Engineer: A helix lysine, met by acidic side chains from the antibody, marks this site on a response regulator from Mucilaginibacter.

The target sequence is: MKRILLISTDATVQELLCANSSLLNAEVEVNECTQDLLQKIKQHKPDVLVIDFILNDENGGGLCHQVKSDPQLRDLPIVLLSEYTTIDRIATKFGCDAIVNKPTDVQHLAAAIINLLQPHHAH

The starting antibody Fv is: VH: QVQLQQPGAELVQPGTSVRLSCKASGYTFTDFFMHWVKQRPGQGLEWIGEIDPETGEANYNEKFKTKATLTVDKSSSTAYMQLSSLTSEDSAVYYCTRFDQYEFKYAYWGQGTLVTVSA VL: DIQMTQSPASLSASVGETVTITCRASGNIDNKLAWYQQKQGKSPQLLVYNAKKLADGVPSRFSGSESGTQYSLKINSLQPEDFGSYYCQHLSKLPFTFGSGTKLELK

The predicted pose of the binder on its target:
């Protein structure tokens, strides 16, 4: 069973993923706090990380960059959730593997997660 | 220490072009967009455009699309802005500033280059 | 494009006074608002970002606030070094536009 770690304070996104965990064939863990995030990720060993761009004390783009900069975690797939469609131009600095714009639905979010959980295909 | 070094002044003739430089140090040049800002003497600030040093892709304020061209040289960690078809309206101080896309701020600015287009 | 309407254009005050400068955004900028101080002949210096966060090294007599699309910079107990020009800027969507500026002068 695949493991999804969600970093978000957005209750709508939390409900959307938790209520549809069986569709994703995945276990969903929610974390609203960013303290010691890299250590928590290494302990949880998720198959995909879903990060909200807006968090209380930080933005998720910076957190995505931190994860991808860690040699042990840089291959971890990351979905970045954002209300700001204009962040696409700066997304290369974050290193996220996909961006999902809010408001979103289960189909769009699940499609992004499922795509990242599949074996990598040469492009 | 993050630093953005610009030449202090350029004296140029109307109808010519000038290329302004902004040499970055103290950080990984390709990690942050570089932005450019114009300030005419005694006046406010105008955003010109941005460039991603990693890809070389630029976005411009519509007002400056035909005036300014942004480029970078990764090997020297230097951003450039070329101003074309110079007129007296181009006489200004031109700043480079590093856009922090993680915190959405301009914390570091060059000292500015005063461009004077002779009459 | 989002426009920033800054007021007042100029302001005279004495050392020790408290002043407030305002900017209104023409649309939602999600608090992506910065304040800068500029001394004559110098580069702008960041004071406040994200509407309310003080930049490193900025004295606590500076504070930012917001209400809807209106943003304010407050300077408590003015010091001699606070005189100069002040600008707001949004950093929401391109182009990143500045307010027209406020010149703060010693009375």
């Amino acid at each position: 069973m695949k493991r999804i770690l969600l970093i978000s304070t957005d209750a709508t996104v939390q409900e959307l993923l938790c209520a549809n965990s069986s569709l994703l064939n995945a276990e969903v863990e929610v974390n609203e706090c960013t303290q010691d995030l890299l250590q928590k990720i290494k302990q949880h060993k998720p198959d995909v990380l879903v990060i909200d761009f807006i968090l209380n004390d930080e933005n998720g783009g910076g957190l995505c960059h931190q994860v991808k900069s860690d040699p042990q975690l840089r291959d971890l797939p990351i979905v970045l959730l954002s209300e700001y469609t204009t962040i696409d131009r700066i997304a290369t600095k974050f290193g996220c593997d996909a961006i999902v714009n809010k408001p979103t639905d289960v189909q769009h979010l699940a499609a992004a997660i499922i795509n990242l959980l599949q074996p990598h295909h040469a492009h | 220490q993050v630093q953005l070094q610009q030449p202090g002044a350029e004296l140029v003739q109307p109808g010519t072009s000038v290329r302004l430089s902004c040499k970055a140090s103290g950080y990984t040049f390709t990690d942050f967009f570089m932005h450019w800002v114009k300030q005419r003497p005694g006046q406010g600030l105008e955003w010109i455009g941005e460039i991603d040093p990693e890809t070389g892709e630029a976005n411009y304020n519509e007002k400056f699309k035909t005036k300014a061209t942004l480029t970078v040289d990764k090997s020297s960690s230097t951003a450039y802005m070329q101003l074309s078809s110079l007129t007296s309206e181009d006489s200004a101080v031109y700043y480079c500033t590093r856009f922090d896309q993680y915190e959405f701020k301009y914390a570091y600015w060059g000292q500015g280059t005063l461009v004077t287009v002779s009459a | 494009d989002i426009q920033m309407t800054q007021s007042p254009a100029s302001l005279s005050a004495s050392v020790g006074e408290t002043v407030t400068i305002t900017c209104r955004a023409s649309g939602n900028i999600d608090n992506k608002l910065a304040w800068y101080q500029q001394k004559q002949g110098k580069s702008p210096q960041l004071l406040v970002y994200n509407a309310k966060k003080l930049a490193d090294g900025v004295p606590s007599r500076f504070s930012g606030s917001e209400s809807g699309t209106q943003y304010s910079l407050k300077i408590n107990s003015l010091q001699p070094e606070d005189f100069g020009s002040y600008y707001c800027q949004h950093l929401s969507k391109l182009p990143f536009t500045f307010g027209s500026g406020t010149k703060l002068e010693l009375k």

Numbering runs sequentially along each chain. What holds the pair together?

Analyst: All structures and binding changes here are computed predictions, with nothing measured at the bench. Heavy Asp52 and Glu54 form salt bridges with that lysine, target Lys93, while heavy Glu50 pairs with target Arg89. Heavy Phe33, Tyr102 and Phe104 cover a patch including target Phe53, Ile90 and Phe94. Light Asp30 hydrogen-bonds to target Tyr84.

Engineer: What does heavy p.Glu54Ala do in CDR-H2?

Analyst: Predicted affinity is essentially unchanged, so the starting design remains the incumbent. Alanine gives up the salt bridge and only grazes target Lys93. That bridge seems dispensable, perhaps because heavy Asp52 also pairs with the lysine.

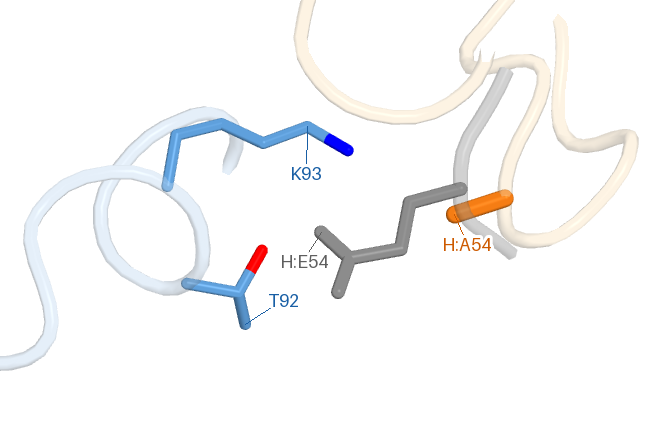
Heavy p.Glu54Ala beside target Thr92 and Lys93, with the old side chain gray, the new one orange and target residues blue. The close-ups each come from a single predicted structure, whose polar contacts are dashed; the description keeps to bonds found in a majority of the models.

Engineer: And heavy p.Phe99Gly, in CDR-H3?

Analyst: It is predicted to weaken binding greatly and is dropped. Phenylalanine only brushes target Arg89 and Ile90, yet with glycine the complex has no reliable modelled arrangement. Such light contact cannot explain the loss; the ring may support the loop, which glycine would leave too flexible.

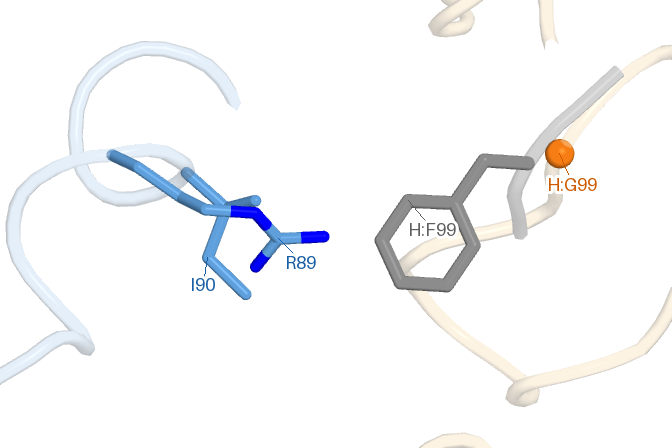
Heavy p.Phe99Gly with target Arg89 and Ile90.

Engineer: How does light p.Leu91Phe fare in CDR-L3?

Analyst: It ranks level with the incumbent, which stays. Neither side chain engages the target consistently, so the larger ring apparently has nothing to add.

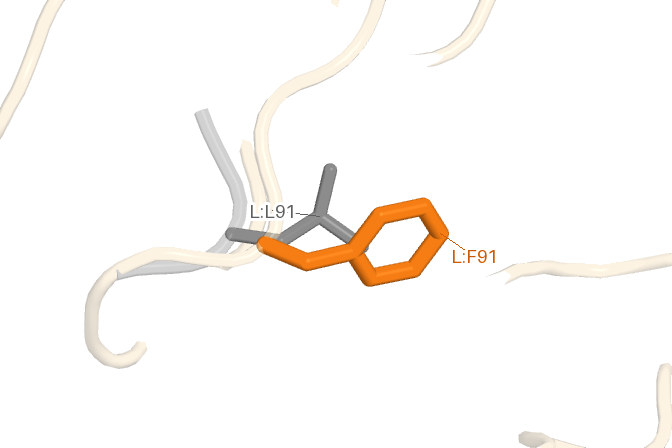
Light p.Leu91Phe, with no target residue near enough to draw.

Engineer: What about heavy p.Glu54Trp?

Analyst: That is expected to reduce affinity and is set aside. Tryptophan loses the bridge to target Lys93 and hardly reaches it. Since alanine loses the same bridge harmlessly, bulk is the likelier problem.

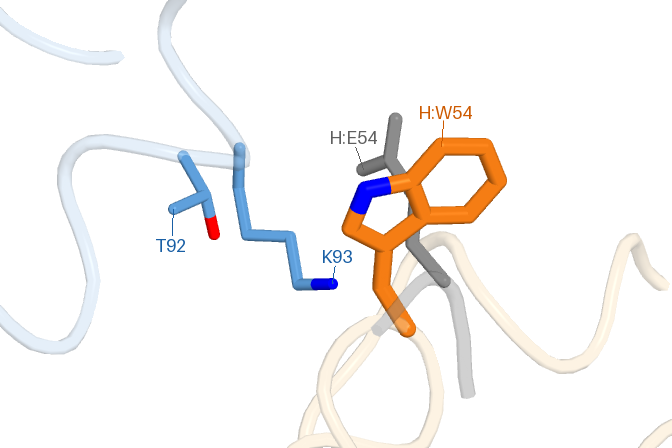
Heavy p.Glu54Trp near target Thr92 and Lys93.

Engineer: What comes of light p.Asp30Tyr, in CDR-L1?

Analyst: It is predicted to strengthen binding and becomes the incumbent. Aspartate touches and hydrogen-bonds to target Tyr84, whereas tyrosine lies against target Ile54 and Glu83. The ring plausibly buries more surface, and removing a negative charge near Glu83 may also help.

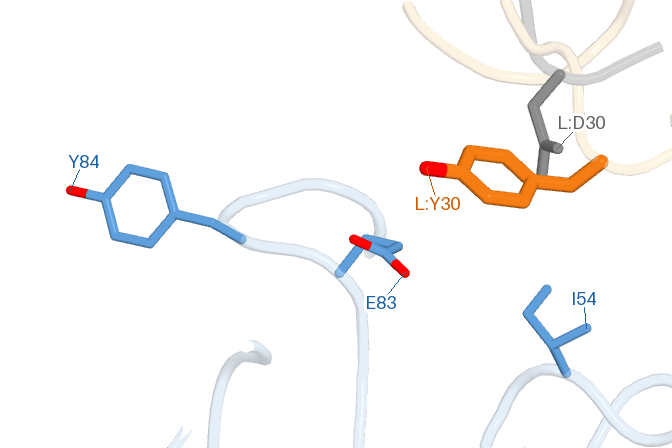
Light p.Asp30Tyr with target Ile54, Glu83 and Tyr84.

Engineer: And light p.Asn31Tyr, next door?

Analyst: Predicted binding hardly shifts, so the substitution is not kept. In this background, neither asparagine nor tyrosine settles against the target.

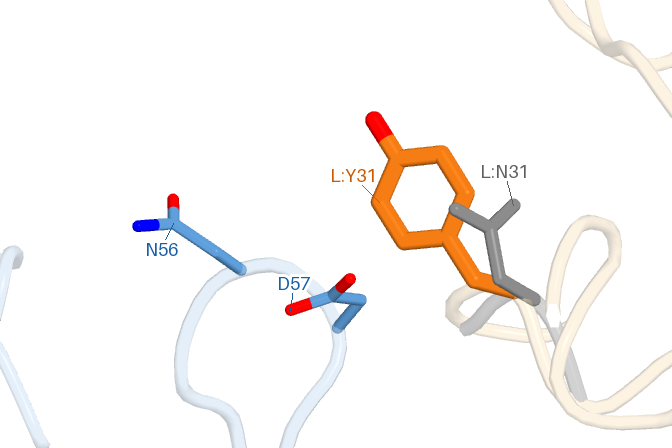
Light p.Asn31Tyr near target Asn56 and Asp57.

Engineer: How does a trial of heavy p.Tyr102Phe with light p.Ser92Asn/p.Leu94Asn turn out?

Analyst: It ranks lower, and the incumbent stands. Heavy Phe102 retains the contacts with target Gly62, His65, Lys93 and Phe94, but has no hydroxyl to bond with the Lys93 backbone. Light Asn92 hydrogen-bonds to target Tyr84, where serine merely skims target Thr86. Light Asn94 abandons leucine's contact with target Arg89, which heavy Phe33 now touches. Losing the leucine could be costly, but this trial cannot separate the substitutions.

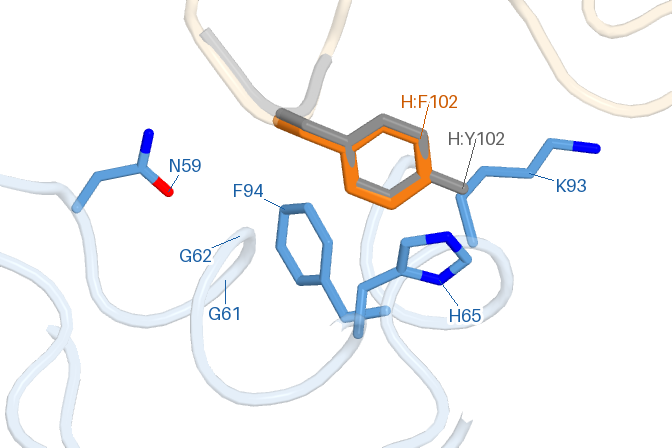
Heavy p.Tyr102Phe with target Asn59, Gly62, His65, Lys93 and Phe94.

Engineer: What happens with light p.Lys93Glu, in CDR-L3?

Analyst: It is expected to enhance affinity and joins light Tyr30 in the incumbent. The lysine has no lasting partner. Glutamate rests against target Tyr84 and hydrogen-bonds to both backbone and side chains of target Thr85 and Thr86, while light Ser92 gains a bond to Tyr84. A carboxylate probably suits this loop-to-helix junction because it accepts bonds from amides and hydroxyls alike.

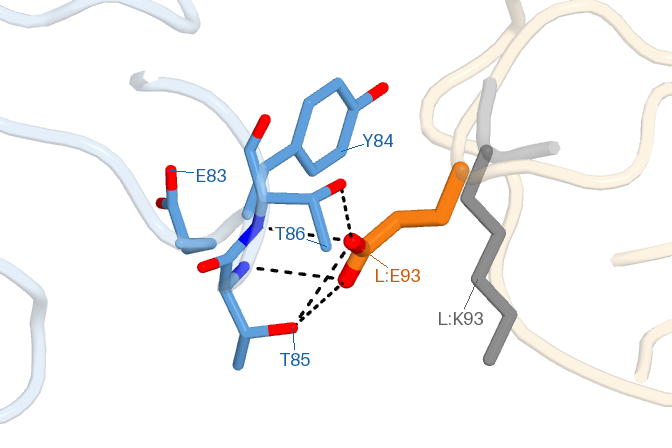
Light p.Lys93Glu with target Tyr84, Thr85 and Thr86.

Engineer: What about heavy p.Asp52Glu/p.Glu103Gly with light p.Phe96Asn?

Analyst: The combination is predicted to weaken binding and is discarded. Heavy Glu52 preserves the bridge to target Lys93, heavy 103 stays marginal to target Asn59, and light Asn96 loses a faint contact with target Arg89. Elsewhere, light Lys32 moves against target Tyr84, but light Ser92 loses its bond there and light Glu93 its packing; heavy Phe104 leaves Asn59. The loops may have shifted, though no single substitution can be blamed.

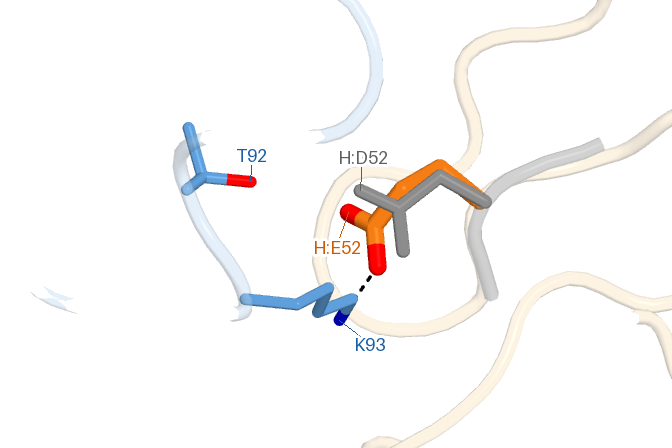
Heavy p.Asp52Glu beside target Thr92 and Lys93.

Engineer: And heavy p.Tyr102Phe alone?

Analyst: It ranks alongside the incumbent, so tyrosine stays. The bond to the target Lys93 backbone disappears, while the ring contacts and the backbone bond to target Asn59 persist. The hydroxyl looks optional, which points toward the light substitutions in the earlier combination containing this change.

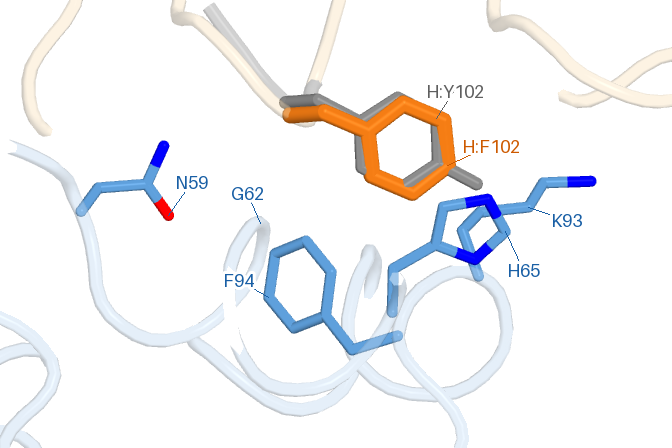
Heavy p.Tyr102Phe among target Asn59, Gly62, His65, Lys93 and Phe94.

Engineer: Where does light p.Lys32His, in CDR-L1, land?

Analyst: It ranks higher and is carried forward. Lysine only skirts target Asn59 and Tyr84; histidine nestles against both, hydrogen-bonds to them and reaches target Phe53. Light Ser92 trades its Tyr84 bond for packing, and heavy Phe104 loses touch with Asn59. A compact ring with polar nitrogens seems well matched to this partly aromatic, partly polar spot.

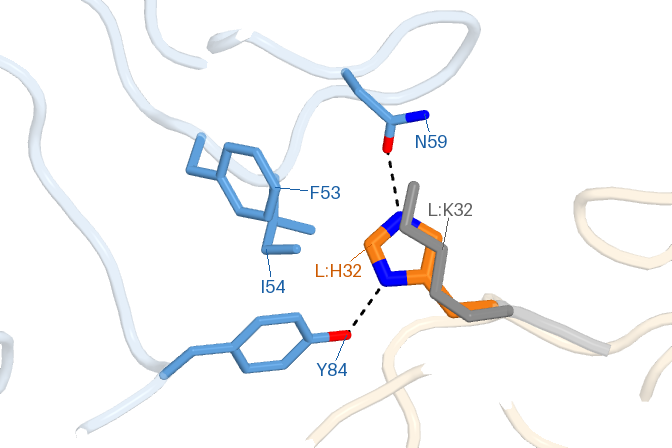
Light p.Lys32His with target Phe53, Ile54, Asn59 and Tyr84.

Engineer: What does heavy p.Glu54Asp give?

Analyst: No appreciable change in predicted affinity, so glutamate remains. The shorter acid falls out of salt-bridge range of target Lys93, again suggesting that this bridge contributes little.

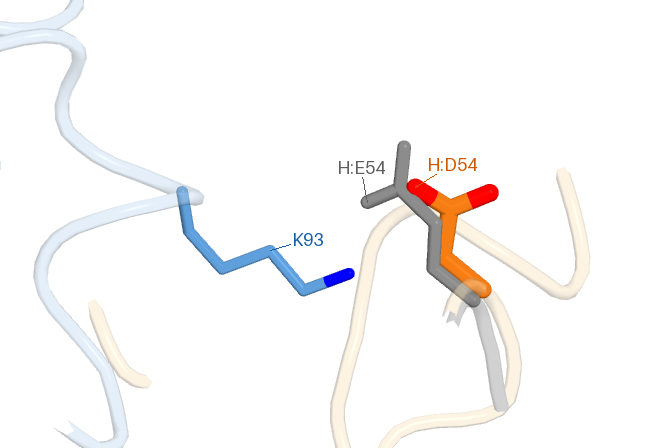
Heavy p.Glu54Asp with target Lys93.

Engineer: And heavy p.Phe33Leu, in CDR-H1?

Analyst: It ranks on a par with the incumbent and is not adopted. Leucine covers target Ile90 and Lys93 as phenylalanine does, although light His32 loses its hold on target Asn59. An aliphatic side chain apparently serves here as well as a ring.

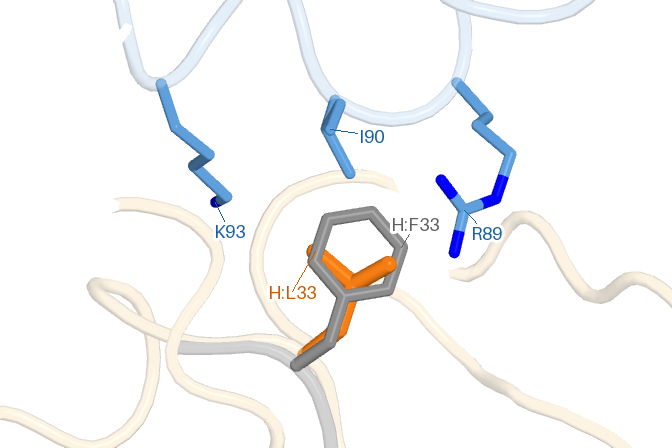
Heavy p.Phe33Leu with target Arg89, Ile90 and Lys93.

Engineer: What about heavy p.Phe33Leu/p.Tyr106Ile with light p.Asn31Tyr?

Analyst: Together they are expected to enhance affinity, giving a new incumbent. Heavy Leu33 keeps target Ile90 but leaves Lys93, and heavy 106 makes no consistent contact before or after. Light Tyr31, unlike asparagine, lies along the target loop from Ile54 to Glu58, hydrogen-bonding to the Leu55 and Glu58 backbones. Light Lys53 reaches target Asp57. The backbone bond to target Asn59 passes from heavy Tyr102 to heavy Glu103, and light His32 stops packing against Asn59.

Light Tyr31 is a tempting explanation, but it makes no difference alone on an earlier incumbent. Heavy Leu33 alone is also neutral, and heavy Ile106 is never isolated, so the credit stays with the combination.

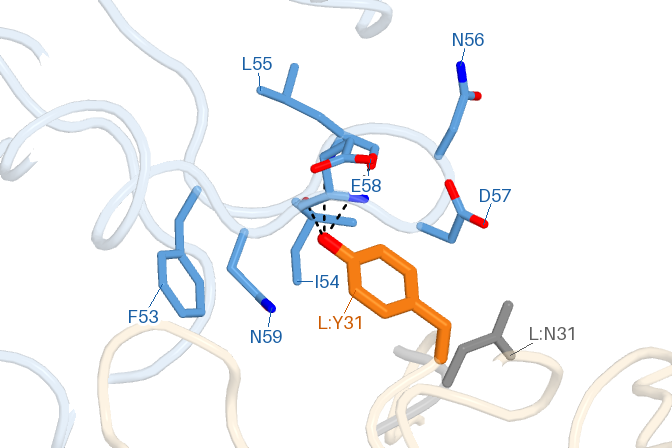
Light p.Asn31Tyr with target Phe53 through Asn59.

Engineer: Which design is best overall?

Analyst: That one, carrying heavy p.Phe33Leu/p.Tyr106Ile and light p.Asp30Tyr/p.Asn31Tyr/p.Lys32His/p.Lys93Glu. It ranks far higher than the start, with a confidently modelled interface.

Its sequence is: VH: QVQLQQPGAELVQPGTSVRLSCKASGYTFTDFLMHWVKQRPGQGLEWIGEIDPETGEANYNEKFKTKATLTVDKSSSTAYMQLSSLTSEDSAVYYCTRFDQYEFKIAYWGQGTLVTVSA VL: DIQMTQSPASLSASVGETVTITCRASGNIYYHLAWYQQKQGKSPQLLVYNAKKLADGVPSRFSGSESGTQYSLKINSLQPEDFGSYYCQHLSELPFTFGSGTKLELK

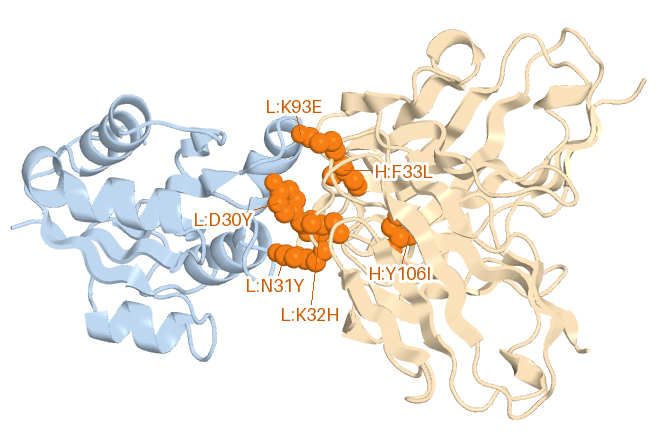
The final complex, target pale blue and binder pale orange, with side chains that differ from the start as orange spheres.

Engineer: So what does this target want from a binder?

Analyst: On the heavy chain, the predictions favor a ring at 102 against target His65 and Phe94, and phenylalanine or leucine at 33 over target Ile90. Acids at heavy 50 and 52 meet target Arg89 and Lys93, and heavy Phe104 covers target Phe53 and Ile90, though none of these is tested alone.

The clearest predicted gains lie on the light chain: tyrosine at 30 against target Ile54 and Glu83, histidine at 32 between target Asn59 and Tyr84, and glutamate at 93 for target Thr85 and Thr86. Tyrosine at light 31 follows the target's Ile54 to Glu58 loop only in the final combination.

The predictions argue against glycine at heavy 99 and tryptophan at heavy 54. More tentatively, they discourage replacing light Leu94, light Phe96 or heavy Glu103, whose substitutions appear only in lower-ranking combinations.